The target is a glutamyl/glutaminyl-tRNA synthetase class Ib catalytic domain-containing protein from Bacillota, part of a family of enzymes that load amino acids onto tRNA.

Target: MSFEKLAKLIYPNMDKNPKYYFEKYPKRNLPEGAKVTRYAPSPTGFQHIGSVFSAIIDERLANQSGGVFYIRVEDTDQKREIKGAVEDTIETMHKFGLNFHEGMVSRYESKGDYGPYRQSEREEIYKTFVYDLIKKGLAYPCFCTAQELGELRRKTE

The binder is a minibinder of 64 residues.

Starting binder: RRDRDEVAFEDPDGTVFVALLSEEVVEALDFLADLDFVVLDPDGRPLRAADGRSSPLRIRVLRR

Here is the predicted structure of the unmutated complex.
Amino acid sequence: MSFEKLAKLIYPNMDKNPKYYFEKYPKRNLPEGAKVTRYAPSPTGFQHIGSVFSAIIDERLANQSGGVFYIRVEDTDQKREIKGAVEDTIETMHKFGLNFHEGMVSRYESKGDYGPYRQSEREEIYKTFVYDLIKKGLAYPCFCTAQELGELRRKTE
Amino acid sequence: RRDRDEVAFEDPDGTVFVALLSEEVVEALDFLADLDFVVLDPDGRPLRAADGRSSPLRIRVLRR
Repeated sequence: MSFEKLAKLIYPNMDKNPKYYFEKYPKRNLPEGAKVTRYAPSPTGFQHIGSVFSAIIDERLANQSGGVFYIRVEDTDQKREIKGAVEDTIETMHKFGLNFHEGMVSRYESKGDYGPYRQSEREEIYKTFVYDLIKKGLAYPCFCTAQELGELRRKTE
Repeated sequence: RRDRDEVAFEDPDGTVFVALLSEEVVEALDFLADLDFVVLDPDGRPLRAADGRSSPLRIRVLRR
């Protein structure tokens, strides 16, 4: 089986490559020493006050250094996502005086050039890079237990 | 002990992919770290910090 056939077996619907993402996401043009910080709430319940205080620190670090503070919703457990939680989280951040430069602004809308700002929507990015490595023969899937993986590594020496 | 440098990628579904470190693998990891993907060692510690805070979305290295 060729490496290309293996890559297509694992991720059959890849239509992008690493070059597409290199062009889509250039390095940010920020002052020296600028901090890029984030708040990454899960849309599965009430935000704790400790999380909000941590977010305030992150916002101030970014603002004081000429950087970027953004919000990215950690929605990888979509079965537990609560309807309206994204909107409630955004409203809560504004009530505490947090102003973010990038991220979700409503349930379906975001602002910024380094999206997506839902974690569940970033899957294509890393799959594109993994697919490329498999296609080039630089990576392979491991369906082995930890013991079987150890034995396989010994055989390839 | 045998010394081998390997990189593992774990997708959200828990599937593990293994690669031996090479220039091209390192380039991919560096770019992903710049996009706030976090590369973790087997103990769950970041191998490289991104600018600002690290993201919990991670790529785990199996070898130390």

Everything below, the contacts as well as the rankings, is a structure prediction model's reading of the interface; nothing here was measured in a lab.

The site centers on a target helix that offers R122, E123, Y126, F129, V130, L133 and I134. Beside it lie a greasy loop from L138 to C142, a second helix with A146, L149 and R153, and a basic patch formed by R38 and R72. In the starting design, the binder's F17 fills a pocket between the first helix and the loop, F31 sits among Y21, F22, Y25 and F129, and D36 pairs with R38 and R72. The binder's V16 and V18 run alongside the loop, joined to C142 and Y140 by backbone hydrogen bonds.

## Step 1: F9L, G52L, R53K

Three changes to the binder come together. F9, on strand 1, rests against the target's V130 and L133. G52 has no lasting contact, and R53, in a loop, lies against D58.

The result ranks about the same, so the starting design remains the best design so far. L9 keeps V130 but loses L133, while its backbone gains a hydrogen bond to Y126. Neither L52 nor K53 holds a steady contact. Leucine is smaller than phenylalanine but still greasy, which may be why little is lost.

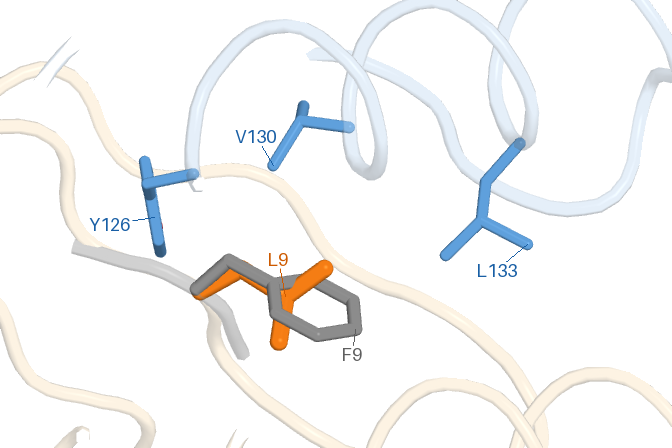
The F9L change, with the old side chain in gray, the new one in orange and target residues Y126, V130 and L133 in blue. In every panel, a dashed line is a polar contact in that particular model; a bond that most other predictions lack is treated as absent in the text.

## Step 2: P12L, L20P

P12 sits in the loop after strand 1, against the target's E123 and Y126. L20, at the end of strand 2, only grazes L138.

This pair ranks far better and becomes the best design so far. L12 now reaches T76 as well as E123, and P20 stays at the margin, near L138 and Y140. Elsewhere, D43 forms a salt bridge with R154, D51 forms one with R38, and P56 settles on T76. The new acid-to-arginine pairings probably help, but the two changes can't be credited separately.

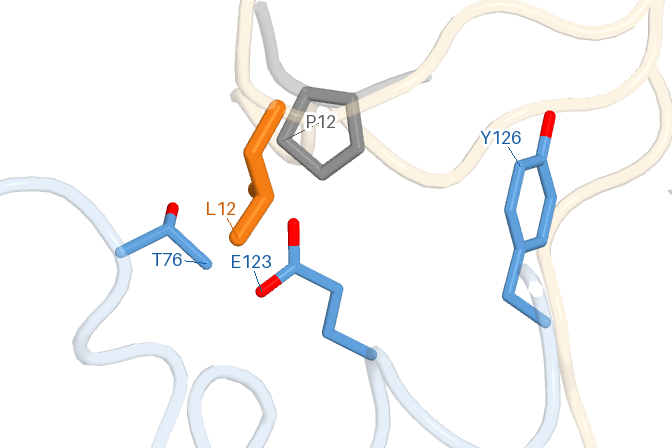
The P12L change, beside target residues T76, E123 and Y126.

## Step 3: F17Q, L32W, R53Q

F17, on strand 2, is buried among the target's I10, Y11, V130, I134, Y140 and P141. L32, on helix 1, leans on F129, and R53 lies loosely near Y39 and A40.

The triple change ranks far worse, and the best design so far is kept. The model no longer places the binder dependably, so no new contacts can be read. A likely contributor is Q17, which would put a polar group into a greasy pocket, though its two companions may share the blame.

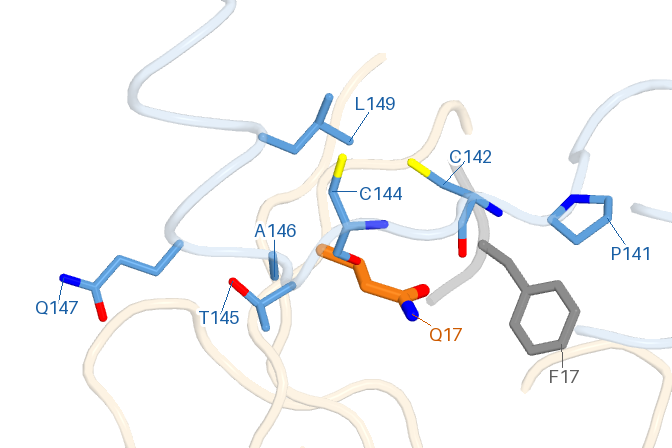
The F17Q change, laid onto the earlier design's pose, near target residues P141, C142, C144, T145, A146, Q147 and L149.

## Step 4: E27K, A28E, R53Y

Two of these changes are on helix 1: E27 lies along the target's F22, and A28 is close to F129 without pressing on it. R53 is again the loosely held loop residue.

The combination ranks worse and is not carried forward. K27 has lost its steady hold on F22, and Y53 makes only slight contact with E74. E28 does reach F129 and L133, but it also brings a negative charge up to D132. That repulsion may be part of the cost.

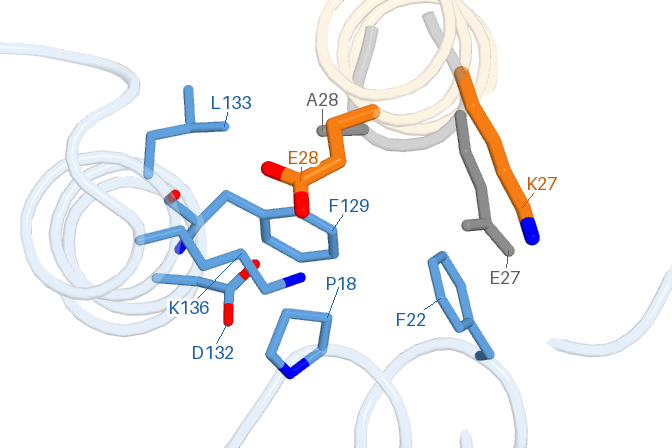
The A28E and E27K changes, with target residues P18, F22, F129, D132, L133 and K136.

## Step 5: F9L, D11E, F37W

F9 now touches the target's Y126 as well as V130 and L133. D11, also on strand 1, hydrogen-bonds to Y11. F37, in the loop after helix 1, covers R122, I125 and Y126.

Here the ranking is far worse, and the best design so far stands. E11 keeps the bond to Y11, but L9 has only faint contact with V130 and L133, and W37 holds Y126 alone. The salt bridge from D34 to K27 is gone too. Tryptophan's extra bulk may fit poorly at position 37. F9L cost little in step 1, so it is not clearly at fault.

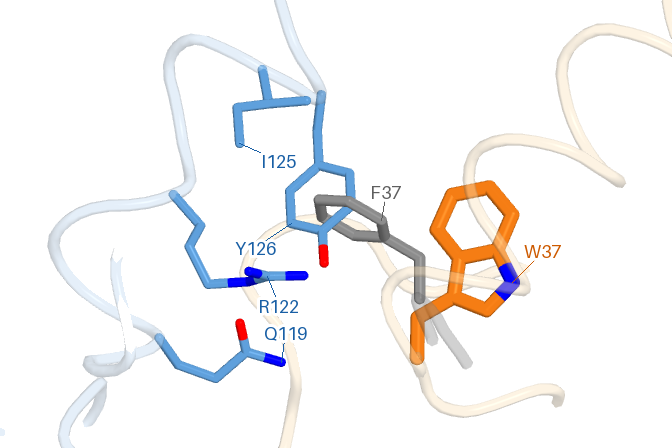
The F37W change, with target residues Q119, R122, I125 and Y126.

## Step 6: L35W, P56H, L57M

L35, near the end of helix 1, sits on the target's Y25, and its backbone hydrogen-bonds to R122. In a later loop, P56 touches T76, and L57 rests against Q119, E123 and Y126.

The set ranks worse, leaving the best design so far in place. W35 actually gains contacts, adding Y114, R122 and I125 to Y25. But F37 loses R122 and I125, M57 keeps only Y126, and H56 still touches T76. The large W35 may be taking space that F37 had used.

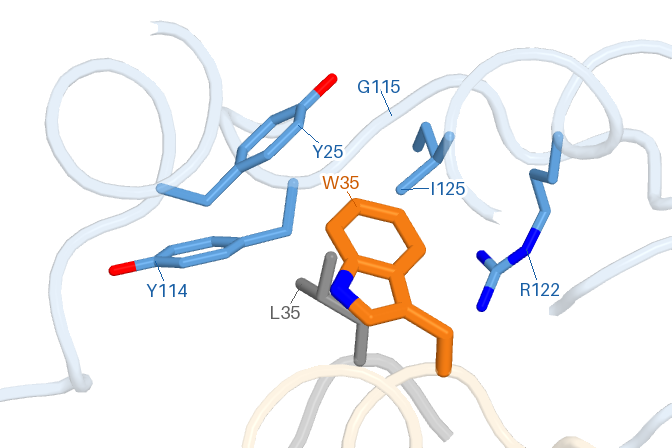
The L35W change, with target residues Y25, Y114, G115, R122 and I125.

## Step 7: L35E, L57T

The same two leucines change again: L35, packed on the target's Y25, and L57, packed on Q119, E123 and Y126.

This version ranks far worse and is set aside. The predicted pose is too uncertain to show what E35 or T57 touches. Both changes replace a greasy side chain with a more polar one, which probably weakens the packing. The nearby R122 evidently doesn't make up for it by attracting E35.

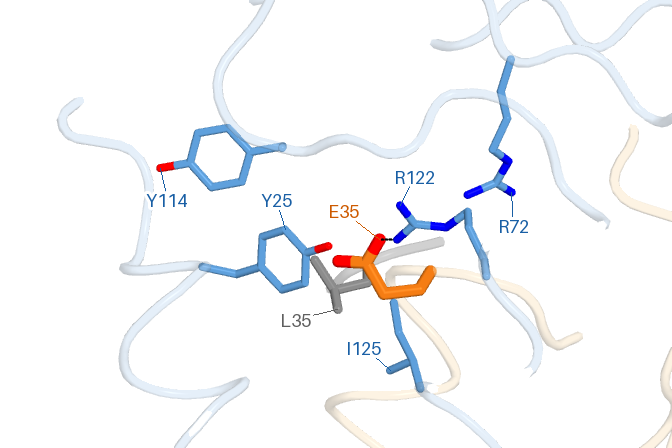
The L35E change, with target residues Y25, R72, Y114, R122 and I125.

## Step 8: L35F, F37Q

L35 still starts from Y25 and its backbone bond to R122, and F37 from its place over the target's R122, I125 and Y126.

The pair ranks worse, and the best design so far doesn't change. F35 packs on Y25 and R122, but its backbone bond shifts to R72. Q37 hydrogen-bonds to Y126 yet no longer covers R122 or I125. One new polar contact probably doesn't repay the greasy surface lost at position 37, though F35 may also contribute.

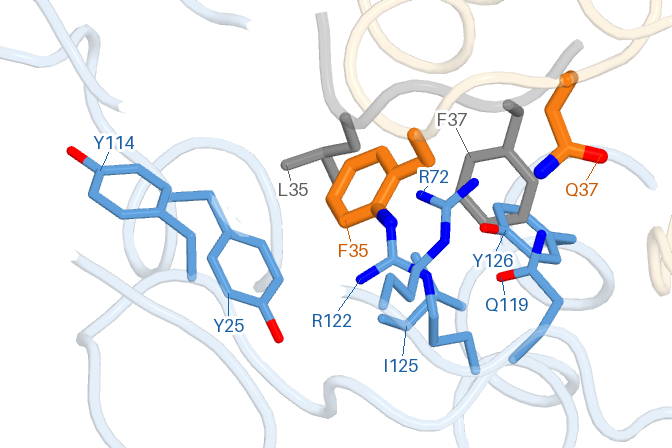
The L35F and F37Q changes, with target residues Y25, R72, Y114, Q119, R122, I125 and Y126.

## Step 9: E10L, A19P

E10, on strand 1, meets the target through a backbone hydrogen bond to Y126. A19, on strand 2, sits against A139, between neighbors that line the target's loop.

The outcome ranks far worse, so neither change is kept. No dependable pose remains from which to read contacts. Proline lacks the backbone N–H that strands commonly use for pairing, so P19 is a plausible culprit, but E10L can't be cleared.

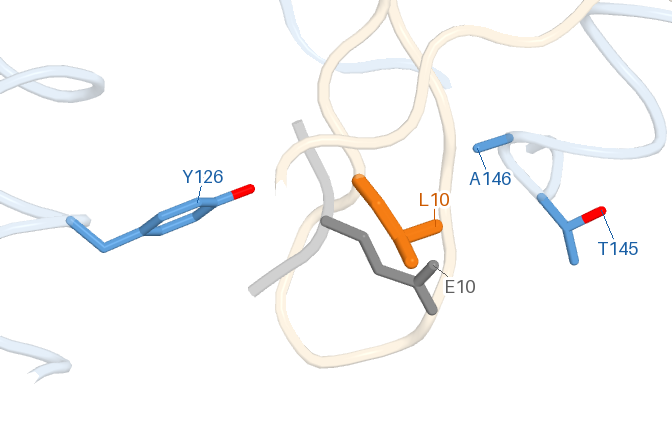
The E10L change, laid onto the earlier design's pose, near target residues Y126, T145 and A146.

## Step 10: E27K, L62I

E27 again lies along the target's F22. L62, on strand 4, packs on L149.

This pair ranks worse, and the best design so far is retained. K27 stays on F22 this time, but I62 has no steady contact. E6 also loses its salt bridge with R153, and V16 lets go of T145. Isoleucine is as greasy as leucine, so the difference at position 62 may be one of shape.

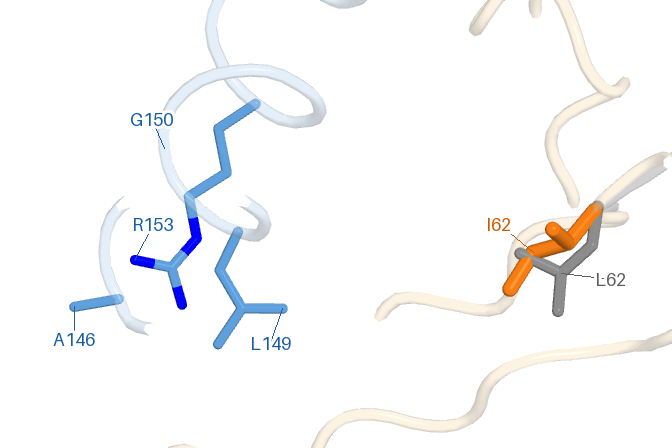
The L62I change, with target residues A146, L149, G150 and R153.

## Step 11: A19G, L57F, L62Y

All three positions have appeared before: A19 against the target's A139, L57 against Q119, E123 and Y126, and L62 against L149.

Together the changes rank far worse and go no further. G19 only skims L138 and A139, F57 keeps E123 alone, and Y62 moves over to L152. The salt bridge from E6 to R153 is lost again. The larger rings at 57 and 62 may not fit where leucine did, but the three effects can't be separated.

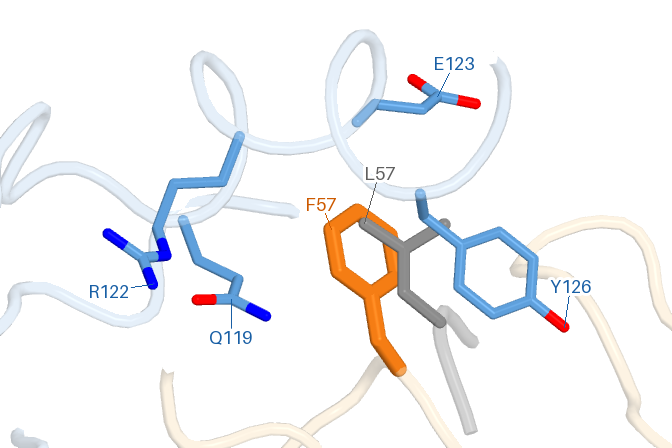
The L57F change, with target residues Q119, R122, E123 and Y126.

## Step 12: V38P, A49G, R58P

V38 and A49 are loop residues with no steady contact. R58, on strand 4, reaches the target's Y126 through a backbone hydrogen bond.

The trio ranks better and becomes the best design so far. P58 keeps the bond to Y126, P38 still touches nothing steadily, and G49 comes near R38. Elsewhere, V16 gains A146 and L32 gains Y126, while D51 loses its salt bridge with R38 and S55 its bond to Q119. These mixed shifts don't explain the gain, and no single change can claim it.

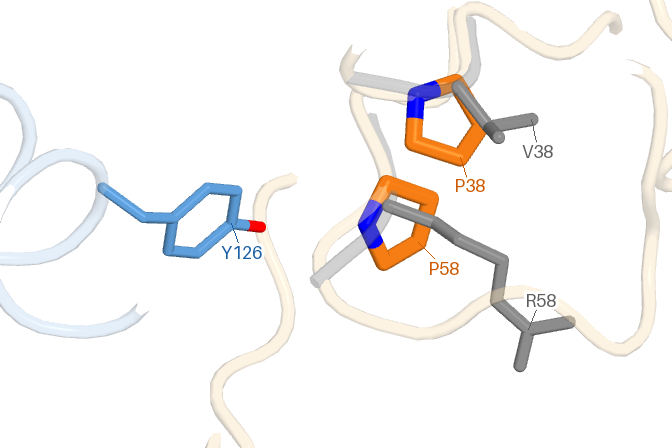
The R58P and V38P changes, with target residue Y126.

## Step 13: L12F, F37W

L12 packs on the target's T76 and E123 and also makes a backbone hydrogen bond to E123. F37 covers R122, I125 and Y126.

The double change ranks worse, so the best design so far holds its place. F12 keeps both packing contacts but loses the backbone bond, and W37 gives up I125. The backbone bonds from P56 to Q119 and from P58 to Y126 disappear as well. Added bulk at one or both positions may be disturbing this edge.

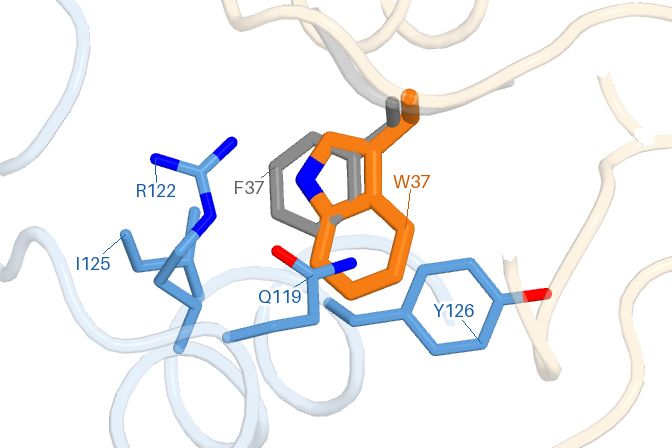
The F37W change, with target residues Q119, R122, I125 and Y126.

## Step 14: V16W, F31E, D36Q

V16 lies on strand 2 against the target's C142, T145 and A146, with a backbone pairing to C142. F31 sits in the aromatic cluster of Y21, F22, Y25 and F129. D36 makes salt bridges with R38 and R72 and a hydrogen bond to Y70.

The set ranks far worse and is dropped. The model offers no trustworthy placement for the new side chains. E31 would put a charge among aromatic rings, and Q36 would remove the charge facing two arginines, so either could plausibly hurt, as could the bulk of W16.

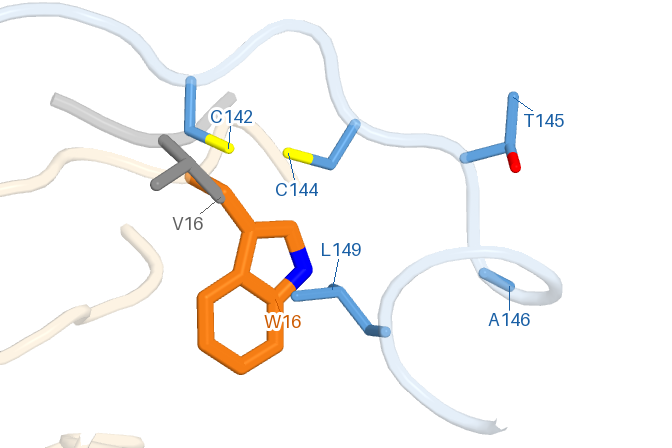
The V16W change, with target residues C142, C144, T145, A146 and L149.

## Step 15: E6A, E27R

E6, on strand 1, forms a salt bridge with the target's R153. E27 lies along F22.

The result ranks about the same, and the best design so far is unchanged. A6 hardly reaches R153, so the salt bridge is gone, while R27 still packs on F22. Either that salt bridge adds little to the predicted binding, or R27 offsets its loss.

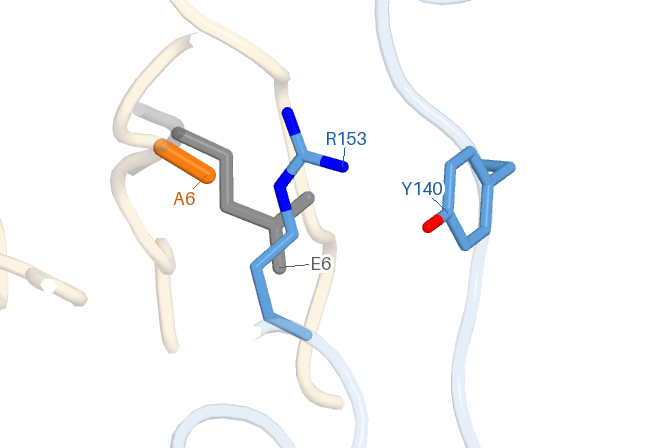
The E6A change, with target residues Y140 and R153.

## Step 16: F17L, P42Q

F17 fills the target's pocket of I10, Y11, V130, I134, Y140 and P141. P42, in a loop, rests on G150.

This pair also ranks about the same, and the best design so far remains. L17 keeps Y11, V130, I134 and P141 but gives up I10 and Y140. Q42 still rests on G150, and its side chain adds a hydrogen bond to that residue's backbone. Leucine probably keeps enough greasy contact to serve in the pocket, though Q42 may be helping.

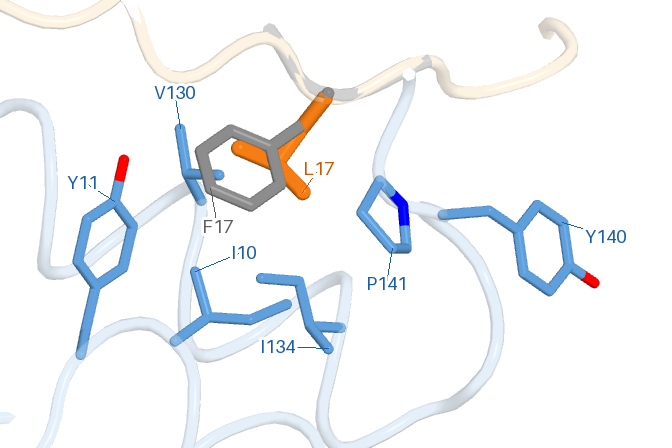
The F17L change, with target residues I10, Y11, V130, I134, Y140 and P141.

## The final design

The overall best is the design from step 12, which carries P12L, L20P, V38P, A49G and R58P. It ranks far better than the starting design, and its predicted interface is confident.

Final binder: RRDRDEVAFEDLDGTVFVAPLSEEVVEALDFLADLDFPVLDPDGRPLRGADGRSSPLPIRVLRR

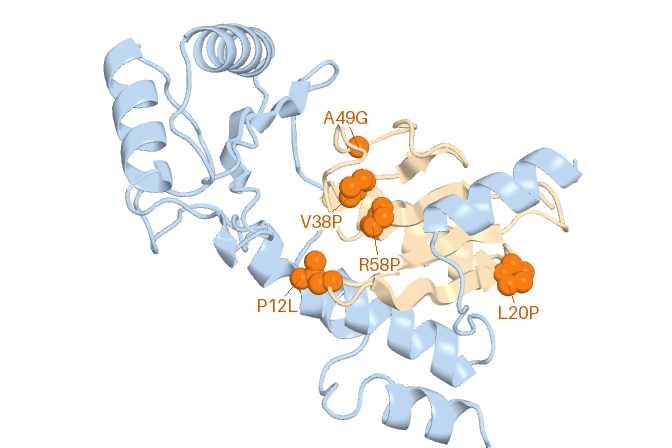
The whole final complex, with the target in pale blue, the binder in pale orange and the side chains that differ from the start as orange spheres.

## What this target wants from a binder

The predictions favor a greasy core. Position 17 wants a large greasy side chain: phenylalanine and leucine rank alike, while the set containing glutamine falls far behind. Position 37 favors phenylalanine over the target's R122, I125 and Y126, since tryptophan and glutamine appear only in lower-ranked sets. Positions 35, 57 and 62 likewise favor leucine over every replacement tried, but each of those had company. Position 9 is less settled, with leucine costing little once and sitting in a much poorer set later.

Around that core, charge should complement the target. An acid at position 36 suits R38 and R72, and F31 suits the aromatic cluster, though both were tested only together with V16W. The salt bridge from E6 to R153 looks less essential.

At position 12, leucine is part of a large gain. The prolines at 20, 38 and 58 also arrive with gains, but never alone. Things to avoid, with the same caution about combined changes, are polar side chains in the greasy pockets, extra bulk at 35 and 37, an acid at 28 near D132, and proline or glycine at 19.